Designing a minibinder against a DUF4242 domain-containing protein

The target is a DUF4242 domain-containing protein from Flavobacteriaceae.

Target sequence: MKDVKAMAAIVMVMMFCSISGQAQEAKTKQELKTYLIERDIPNAGQLNQEELEGISKKSCSVLETMTDIEWVNSYVMDNKVYCLYRATTPELINQHAKDAGFPVTSIMEIGSVIGPKTAN

Starting binder sequence: STREKLEQYERLVKEMLEQHKDALEENGGGAEAEELFAAENPMFKYFRRQRKIAEERLKEEEAEEGAQ

Modelled complex:
């Protein structure tokens, strides 16, 4: 009993923020594409841990109201943030950005991802 | 530069206020509504903080130039 509700809440949040599991396959049939989002944020490298946590929580909170969009990772640099999202259209990325208060400099579709495993 | 960064933060703050103008007006507008918005929007809160820091630094730089 402990936390069937707590586990369900965690799973729902994880499903919207970083899910790659089997629960997502349920009723969604639309093809997700991968996008790289460039965000010009002056002094982004000076964001402290509390600020990064707050920004992350805001992103997840907005995603709870959306479908067909998934946040994968974000990479914070000195004056930029690059974000990886999966979504059916870039309009969902723009809507998420508006609702979360994140600037968008560009949205680029990623066609392929390669790495050491691709050499096999 | 400090002035270029200040201008960037000013634009970012202004754009977010405009994007959310209707919600701010429903909360009465003004400083109180803006504080409620900042409490709910961490990136906006960060841009305001960085704007303030850049303003202070620019004042220090101008005072140093005047002392030469």
């Amino acid at each position: 009993m402990k936390d069937v509700k707590a586990m369900a809440a965690i799973v729902m949040v994880m499903m919207f923020c970083s899910i790659s599991g089997q629960a997502q396959e349920a009723k969604t049939k639309q093809e997700l594409k991968t996008y790289l989002i460039e965000r010009d944020i002056p002094n982004a490298g000076q964001l402290n841990q509390e600020e990064l946590e707050g920004i992350s929580k805001k992103s997840c909170s907005v995603l709870e109201t959306m479908t067909d969009i998934e946040w994968v990772n974000s990479y914070v640099m000195d004056n930029k943030v690059y974000c990886l999202y999966r979504a059916t259209t870039p309009e969902l990325i723009n809507q998420h950005a508006k609702d979360a208060g994140f600037p968008v400099t560009s949205i680029m579709e990623i066609g392929s991802v390669i790495g050491p495993k691709t050499a096999n | 530069s400090t002035r270029e960064k200040l201008e960037q933060y000013e634009r970012l703050v202004k754009e977010m206020l405009e994007q959310h103008k209707d919600a701010l007006e429903e909360n009465g507008g003004g400083a109180e509504a803006e504080e409620l918005f900042a409490a709910e929007n961490p990136m906006f809160k960060y841009f305001r903080r960085q704007r303030k820091i850049a303003e202070e630094r620019l004042k220090e730089e101008e005072a140093e130039e005047g002392a030469q």

All structures here are predicted, and every outcome reflects a computed interface score that no experiment has confirmed.

Round 1 makes the swap Glu40Gln in the binder's second helix, and the score is essentially unchanged. Both residues hydrogen-bond to target Lys58 through their backbone, which probably explains why the side chain's charge is dispensable. The starting design remains the reference, the best design so far, on which each new swap is made.

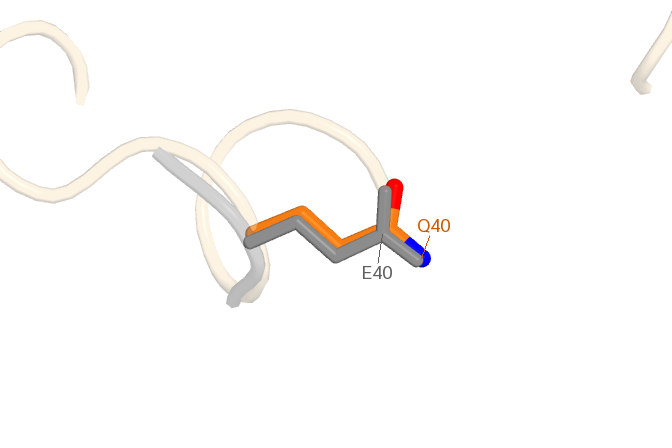
Glu40Gln, with the old side chain gray and the new one orange; target residues, blue in the close-ups, are too distant to appear here. Throughout, dashed lines are the polar contacts of just the one model drawn; the text follows the consensus of the predictions, so the two can differ.

In round 2, Glu40Asn also scores level with the reference. The backbone bond to target Lys58 survives a side chain that is both neutral and shorter, again suggesting that the main chain does the work. Glu40 stays.

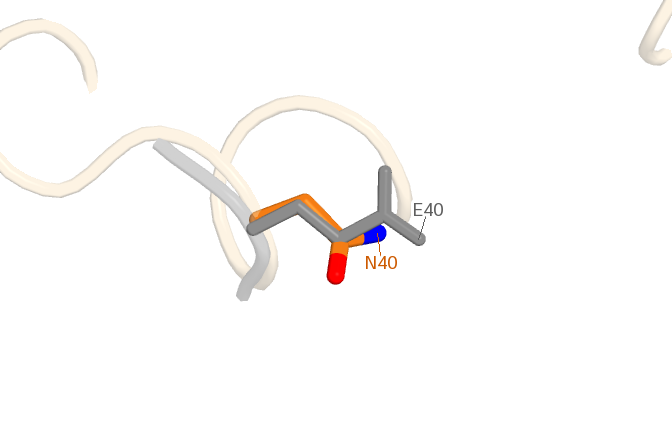
Glu40Asn, with no target residue near enough to be drawn.

Round 3 tries Met16Gln in the first helix, and the modelled interface holds steady. Glutamine has about the reach of methionine and rests against target Gly101 as methionine does, but its amide gains no hydrogen bond to the target. The swap is not kept.

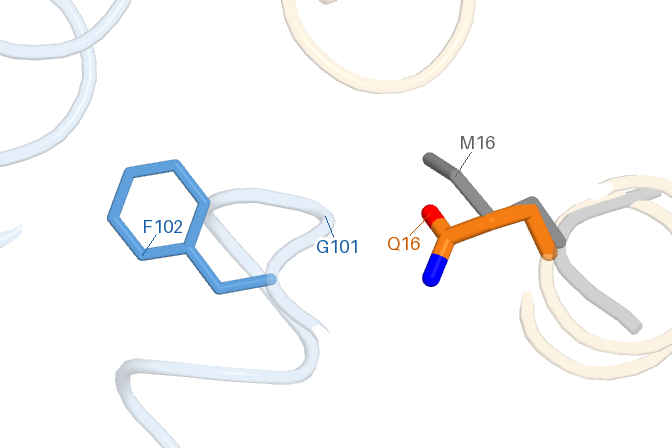
Met16Gln beside target Gly101 and Phe102.

With His20Arg, further along the first helix, the binder of round 4 is predicted to bind more weakly. Either residue hydrogen-bonds to the backbone of target Lys98, so the contacts do not explain the loss. A long, positive side chain may be less comfortable near a lysine than the compact histidine, which is retained.

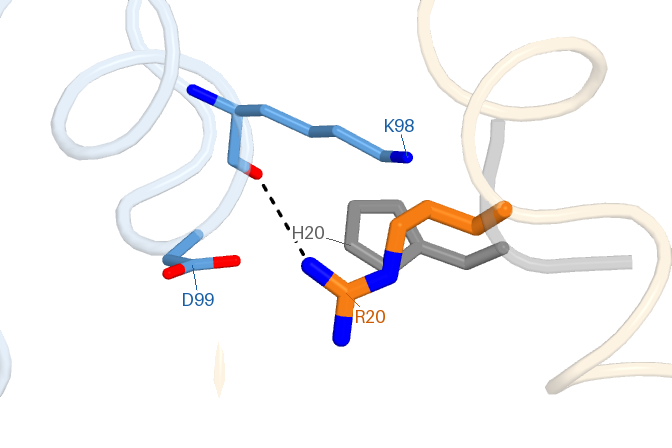
His20Arg with target Lys98 and Asp99.

Round 5 tests Met16Asn, and the modelled interface improves. Asparagine still lies against target Gly101 and now hydrogen-bonds to its backbone, while binder Asn41 gains a hydrogen bond to target Lys58. Glycine has no side chain to shield its backbone, and since glutamine brings no benefit, the shorter amide seems to have the length suited to that bond. This design becomes the reference.

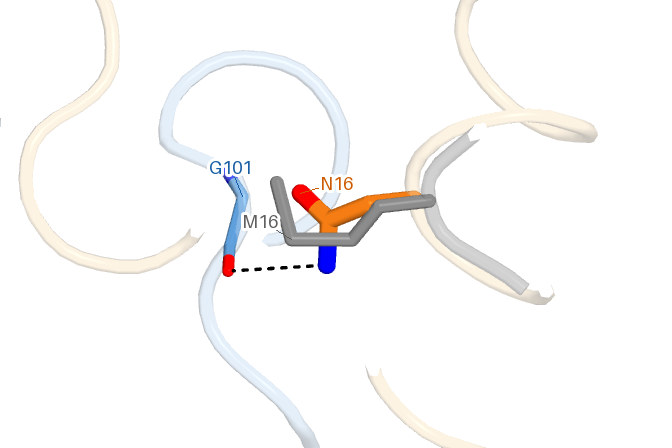
Met16Asn next to target Gly101.

Lys5Arg, early in the first helix, makes no appreciable difference to the score in round 6. Lysine's hydrogen bond to target Asn43 gives way to an arginine that bonds to target Asn79 and leans on target Pro42, which binder Leu12 now touches too. The exchange appears to be an even one, and Lys5 stays.

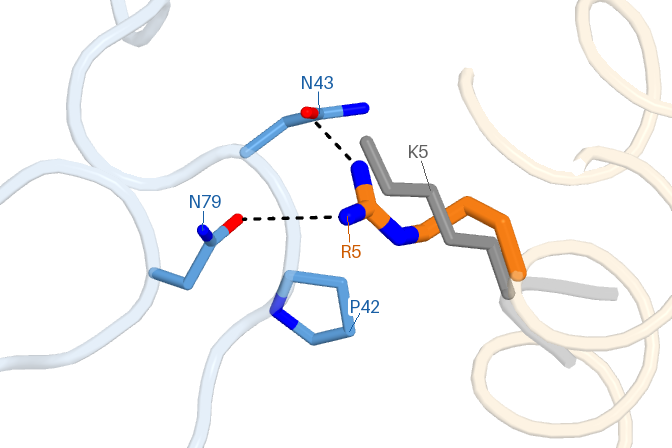
Lys5Arg among target Pro42, Asn43 and Asn79.

Round 7 places Asn41Asp in the loop between the second and third helices, and the result is far inferior by the score. The hydrogen bond to target Lys58 becomes a salt bridge, but the surroundings rearrange. Binder Glu40 loses its backbone bond to that lysine, binder His20 leaves the backbone of target Lys98 for Lys58, and binder Gln19 replaces Asn16 in lying against target Gly101. The charge pair apparently costs more in disruption than it returns, so Asn41 is retained.

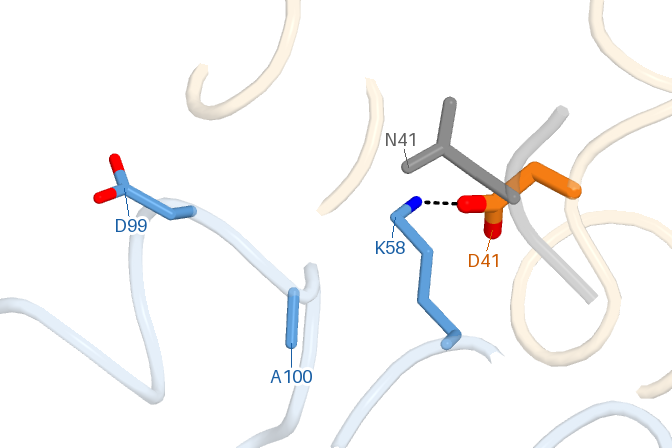
Asn41Asp with target Lys58, Asp99 and Ala100.

In round 8, Met43Phe alters the third helix, and the modelled interface deteriorates. Methionine nestles among target Ile41, Ile55, Gly101 and Phe102, whereas phenylalanine trades Gly101 for Pro103. The hydrogen bonds from binder Asn16 to target Gly101 and from binder Asn41 to target Lys58 also disappear. The rigid ring probably fits this hydrophobic patch less well than a flexible chain, and Met43 stays.

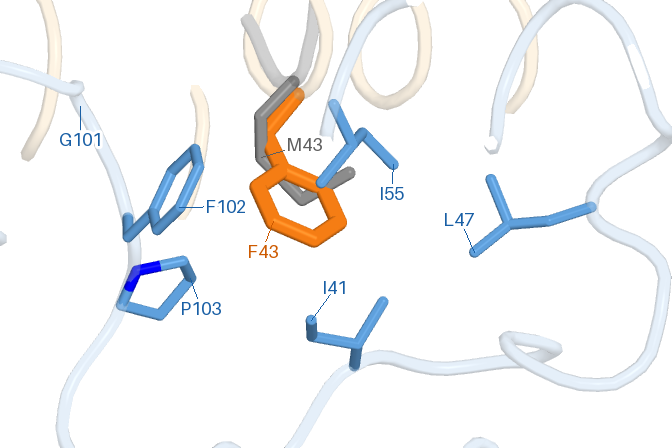
Met43Phe amid target Ile41, Leu47, Ile55, Gly101, Phe102 and Pro103.

Round 9 brings Arg49Asn to the third helix, with predicted binding about the same. Although Arg49 forms a salt bridge with target Glu51 in the starting design, it only grazes that residue in the reference. Asparagine makes no lasting contact, so there seems to have been little to lose. The reference stands.

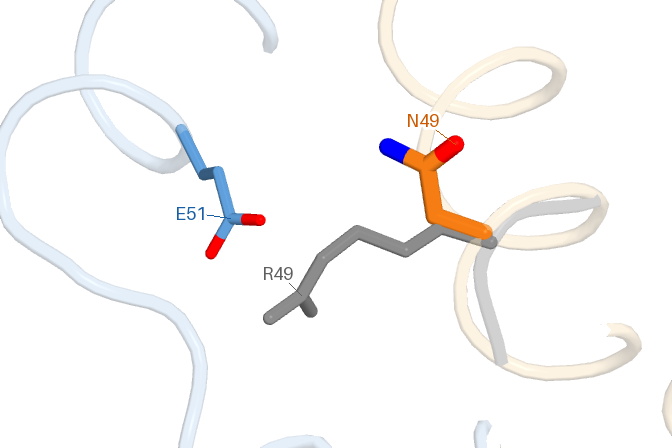
Arg49Asn near target Glu51.

Tyr46Val, in the same helix, leaves the score about where it was in round 10. Valine keeps the contacts with target Leu47 and Glu51 but cannot supply tyrosine's hydrogen bond to the backbone of target Asn43. Nonpolar contact may therefore matter more here than the hydroxyl. Tyr46 is kept.

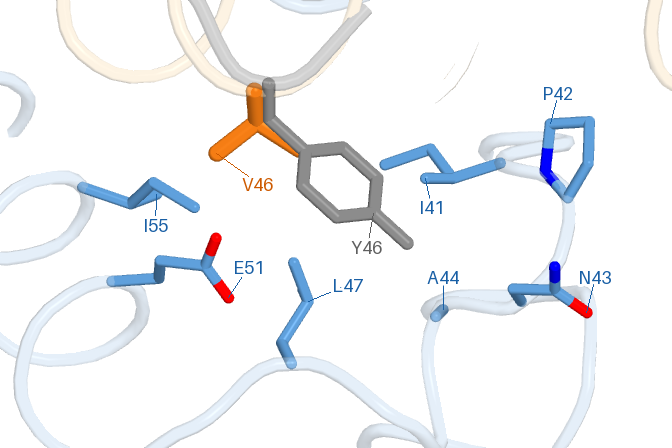
Tyr46Val with nearby target residues, including Asn43, Leu47 and Glu51.

Round 11 makes Leu12Ile in the first helix, and this design is predicted to bind more weakly. Leucine sits against target Pro103, while isoleucine merely brushes target Asp40. Target Gly101 also loses its hydrogen bond with binder Asn16 and its contact with binder Met43. The two side chains are isomers, so the likely cause is shape, with isoleucine branching closer to the backbone. Leu12 remains.

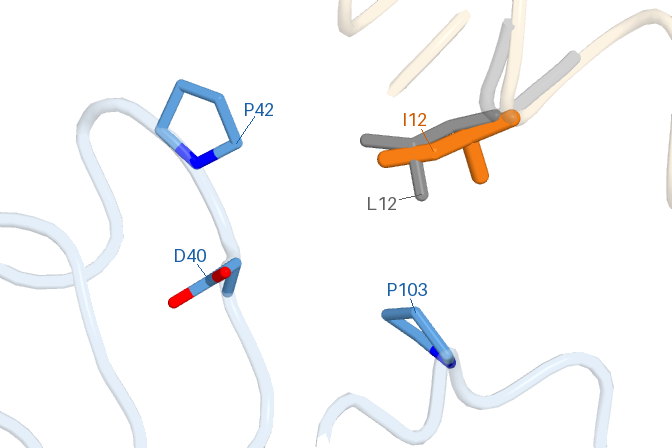
Leu12Ile beside target Asp40, Pro42 and Pro103.

Met43Gln, in round 12, is inferior by the score. Glutamine bonds to the backbone of target Ala100 and stays against Gly101 and Phe102, but lets go of target Ile41 and Ile55. Binder Tyr9, His20 and Glu40 lose their hydrogen bonds to target Asn43, Lys98 and Lys58, respectively. Together with the phenylalanine result, this suggests that the site needs a side chain both nonpolar and pliable. Methionine stays.

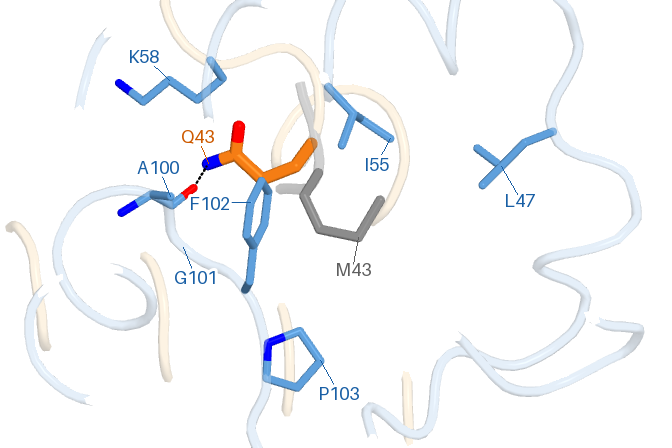
Met43Gln with surrounding target residues, including Ile55, Ala100, Gly101 and Phe102.

Round 13 returns to the loop with Asn41Glu, and the modelled interface deteriorates. Like aspartate, glutamate forms a salt bridge with target Lys58 while binder Glu40 loses its backbone bond to that lysine. The other contacts survive, perhaps because the longer side chain adjusts more easily, which would fit the smaller penalty. The swap is discarded.

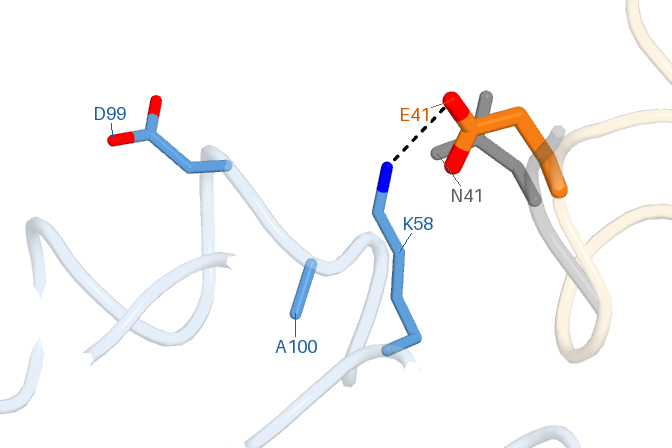
Asn41Glu with target Lys58, Asp99 and Ala100.

In round 14, Asn41Gly is predicted to bind far more weakly. Glycine has no stable contact with the target, so the bond to target Lys58 goes. Binder Met43 also leaves target Gly101, although binder Leu12 gains contact with target Pro42. Glycine may additionally loosen the loop. Across these replacements, the position seems to favor a neutral hydrogen-bonding side chain, and Asn41 stays.

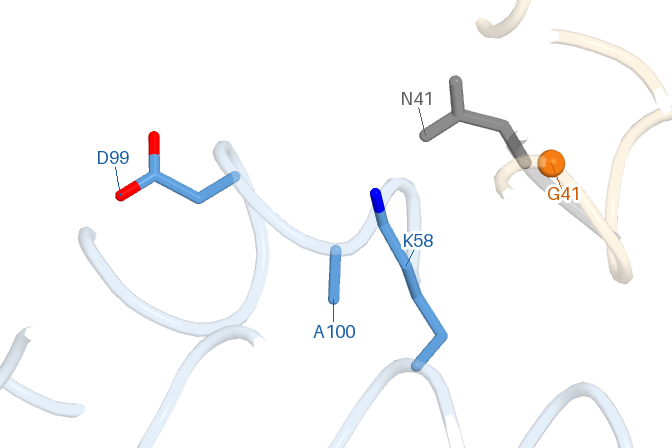
Asn41Gly near target Lys58, Asp99 and Ala100.

Round 15 tries Gln19Glu in the first helix, and the score hardly moves. Glutamate settles against target Lys98, which glutamine only skims, but binder Asn16 loses its bond to the backbone of target Gly101. Gain and loss may cancel, and the reference is unchanged.

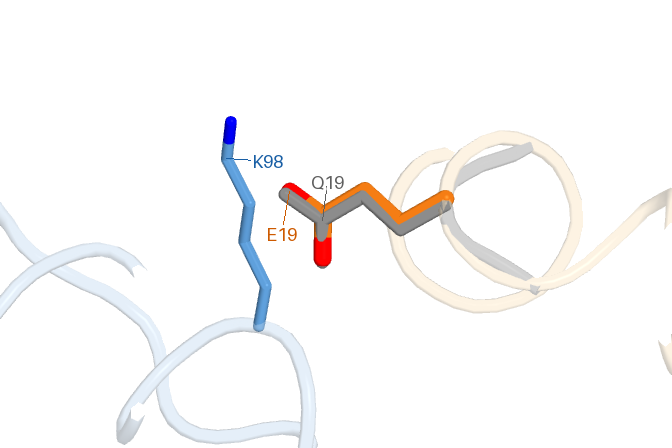
Gln19Glu beside target Lys98.

Arg49Lys, the swap of round 16, is superior by the score. Where arginine makes only glancing contact with target Glu51, lysine forms a salt bridge. Both are positive, so the benefit probably comes from how lysine positions its charge. That would also explain why removing the poorly engaged arginine has no cost in round 9. The reference now carries Met16Asn/Arg49Lys.

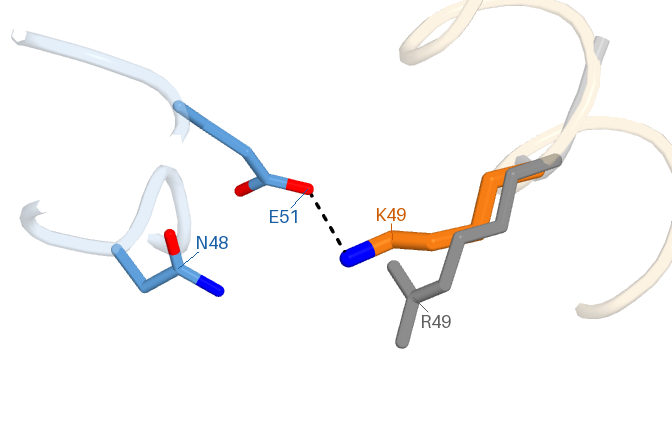
Arg49Lys with target Asn48 and Glu51.

Round 17 introduces Pro42Val at the start of the binder's third helix, and the modelled interface deteriorates sharply. Proline lies against target Gly54, Ile55 and Lys58, and valine gives up the Lys58 contact. Neighboring binder Asn41 also abandons that lysine, bonding instead to the backbone of target Ala100. Proline's ring restricts the main chain and may hold the preceding loop in position. The binder keeps Pro42.

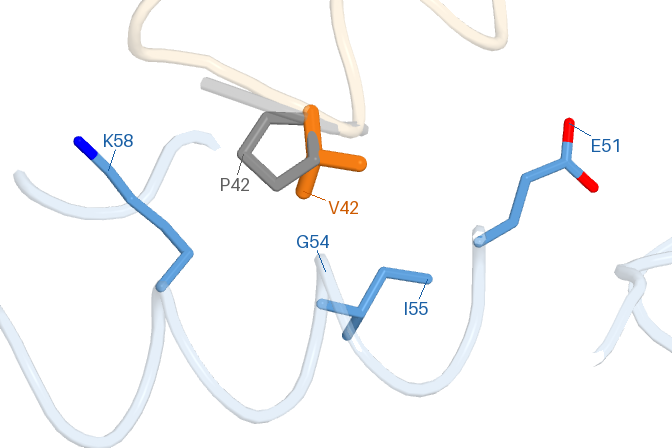
Pro42Val, with the old binder laid onto the new pose, beside target Glu51, Gly54, Ile55 and Lys58.

With Tyr9Leu in the first helix, the design of round 18 is predicted to bind more tightly. Leucine keeps the contact with target Pro42 while giving up tyrosine's hydrogen bonds to that residue's backbone and to target Asn43. Meanwhile, binder Tyr46 gains contact with target Ile41. The smaller side chain may allow a closer nonpolar fit, and hydrogen bonds can be worth little when water could make them equally well. The swap joins the reference.

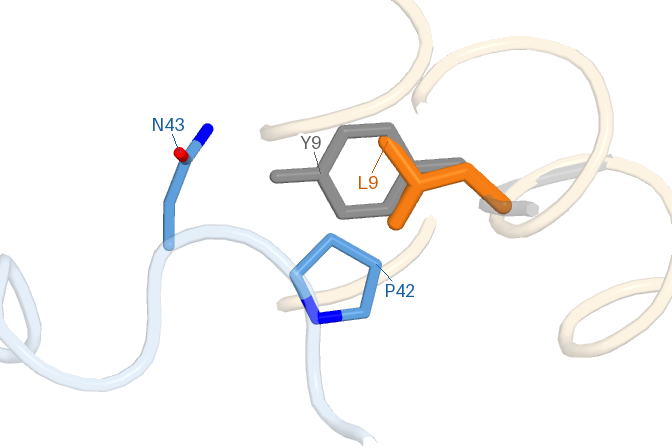
Tyr9Leu next to target Pro42 and Asn43.

Round 19 tests Gln19Asp, which scores on a par with the reference. Glutamine by now rests against target Lys98, and aspartate does likewise, while binder Tyr46 loses its contact with target Ile41. As with glutamate, a negative charge near this lysine yields no salt bridge. Gln19 stays.

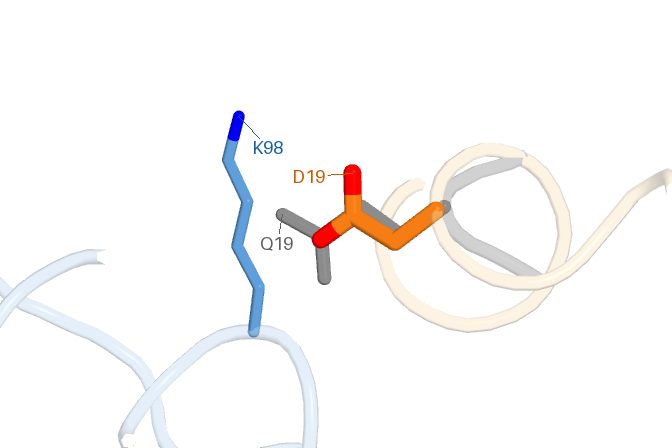
Gln19Asp beside target Lys98.

The best design overall carries Tyr9Leu/Met16Asn/Arg49Lys. It is far superior to the starting design by the score, and its interface is predicted with confidence.

Final binder sequence: STREKLEQLERLVKENLEQHKDALEENGGGAEAEELFAAENPMFKYFRKQRKIAEERLKEEEAEEGAQ

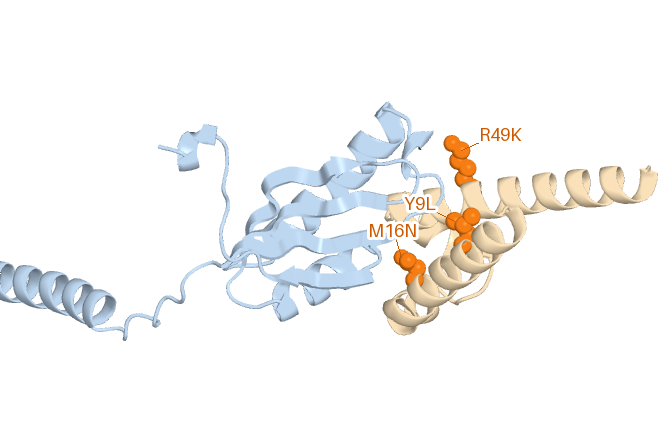
The final complex, with the target pale blue, the binder pale orange and the side chains changed by Tyr9Leu/Met16Asn/Arg49Lys as orange spheres.

Against this target, the predictions favor a closely fitted nonpolar center. Binder Met43, Tyr46 and Phe47 cover the patch formed by target Ile41, Leu47, Ile55, Phe102 and Pro103, while binder Leu9 and Leu12 together cover target Pro42 and Pro103. Flexible methionine is preferred at binder position 43, and leucine at 9 and 12. Position 46 tolerates valine, and Phe47 is untested.

Around that center, the predictions favor well-placed polar groups: a short amide at binder position 16 for the backbone of target Gly101, histidine at 20 for the backbone of target Lys98, and lysine at 49 for target Glu51. Target Lys58 is best met by the binder's neutral Asn41, its rigid Pro42 and the backbone of its residue 40. Binder positions 5, 19 and 40 accept the alternative side chains tried.

The changes to avoid, by these predictions, are an acid or glycine at binder position 41, valine at 42, phenylalanine or glutamine at 43, isoleucine at 12 and arginine at 20. A new salt bridge or hydrogen bond is most likely to help predicted binding when it leaves the neighboring contacts intact.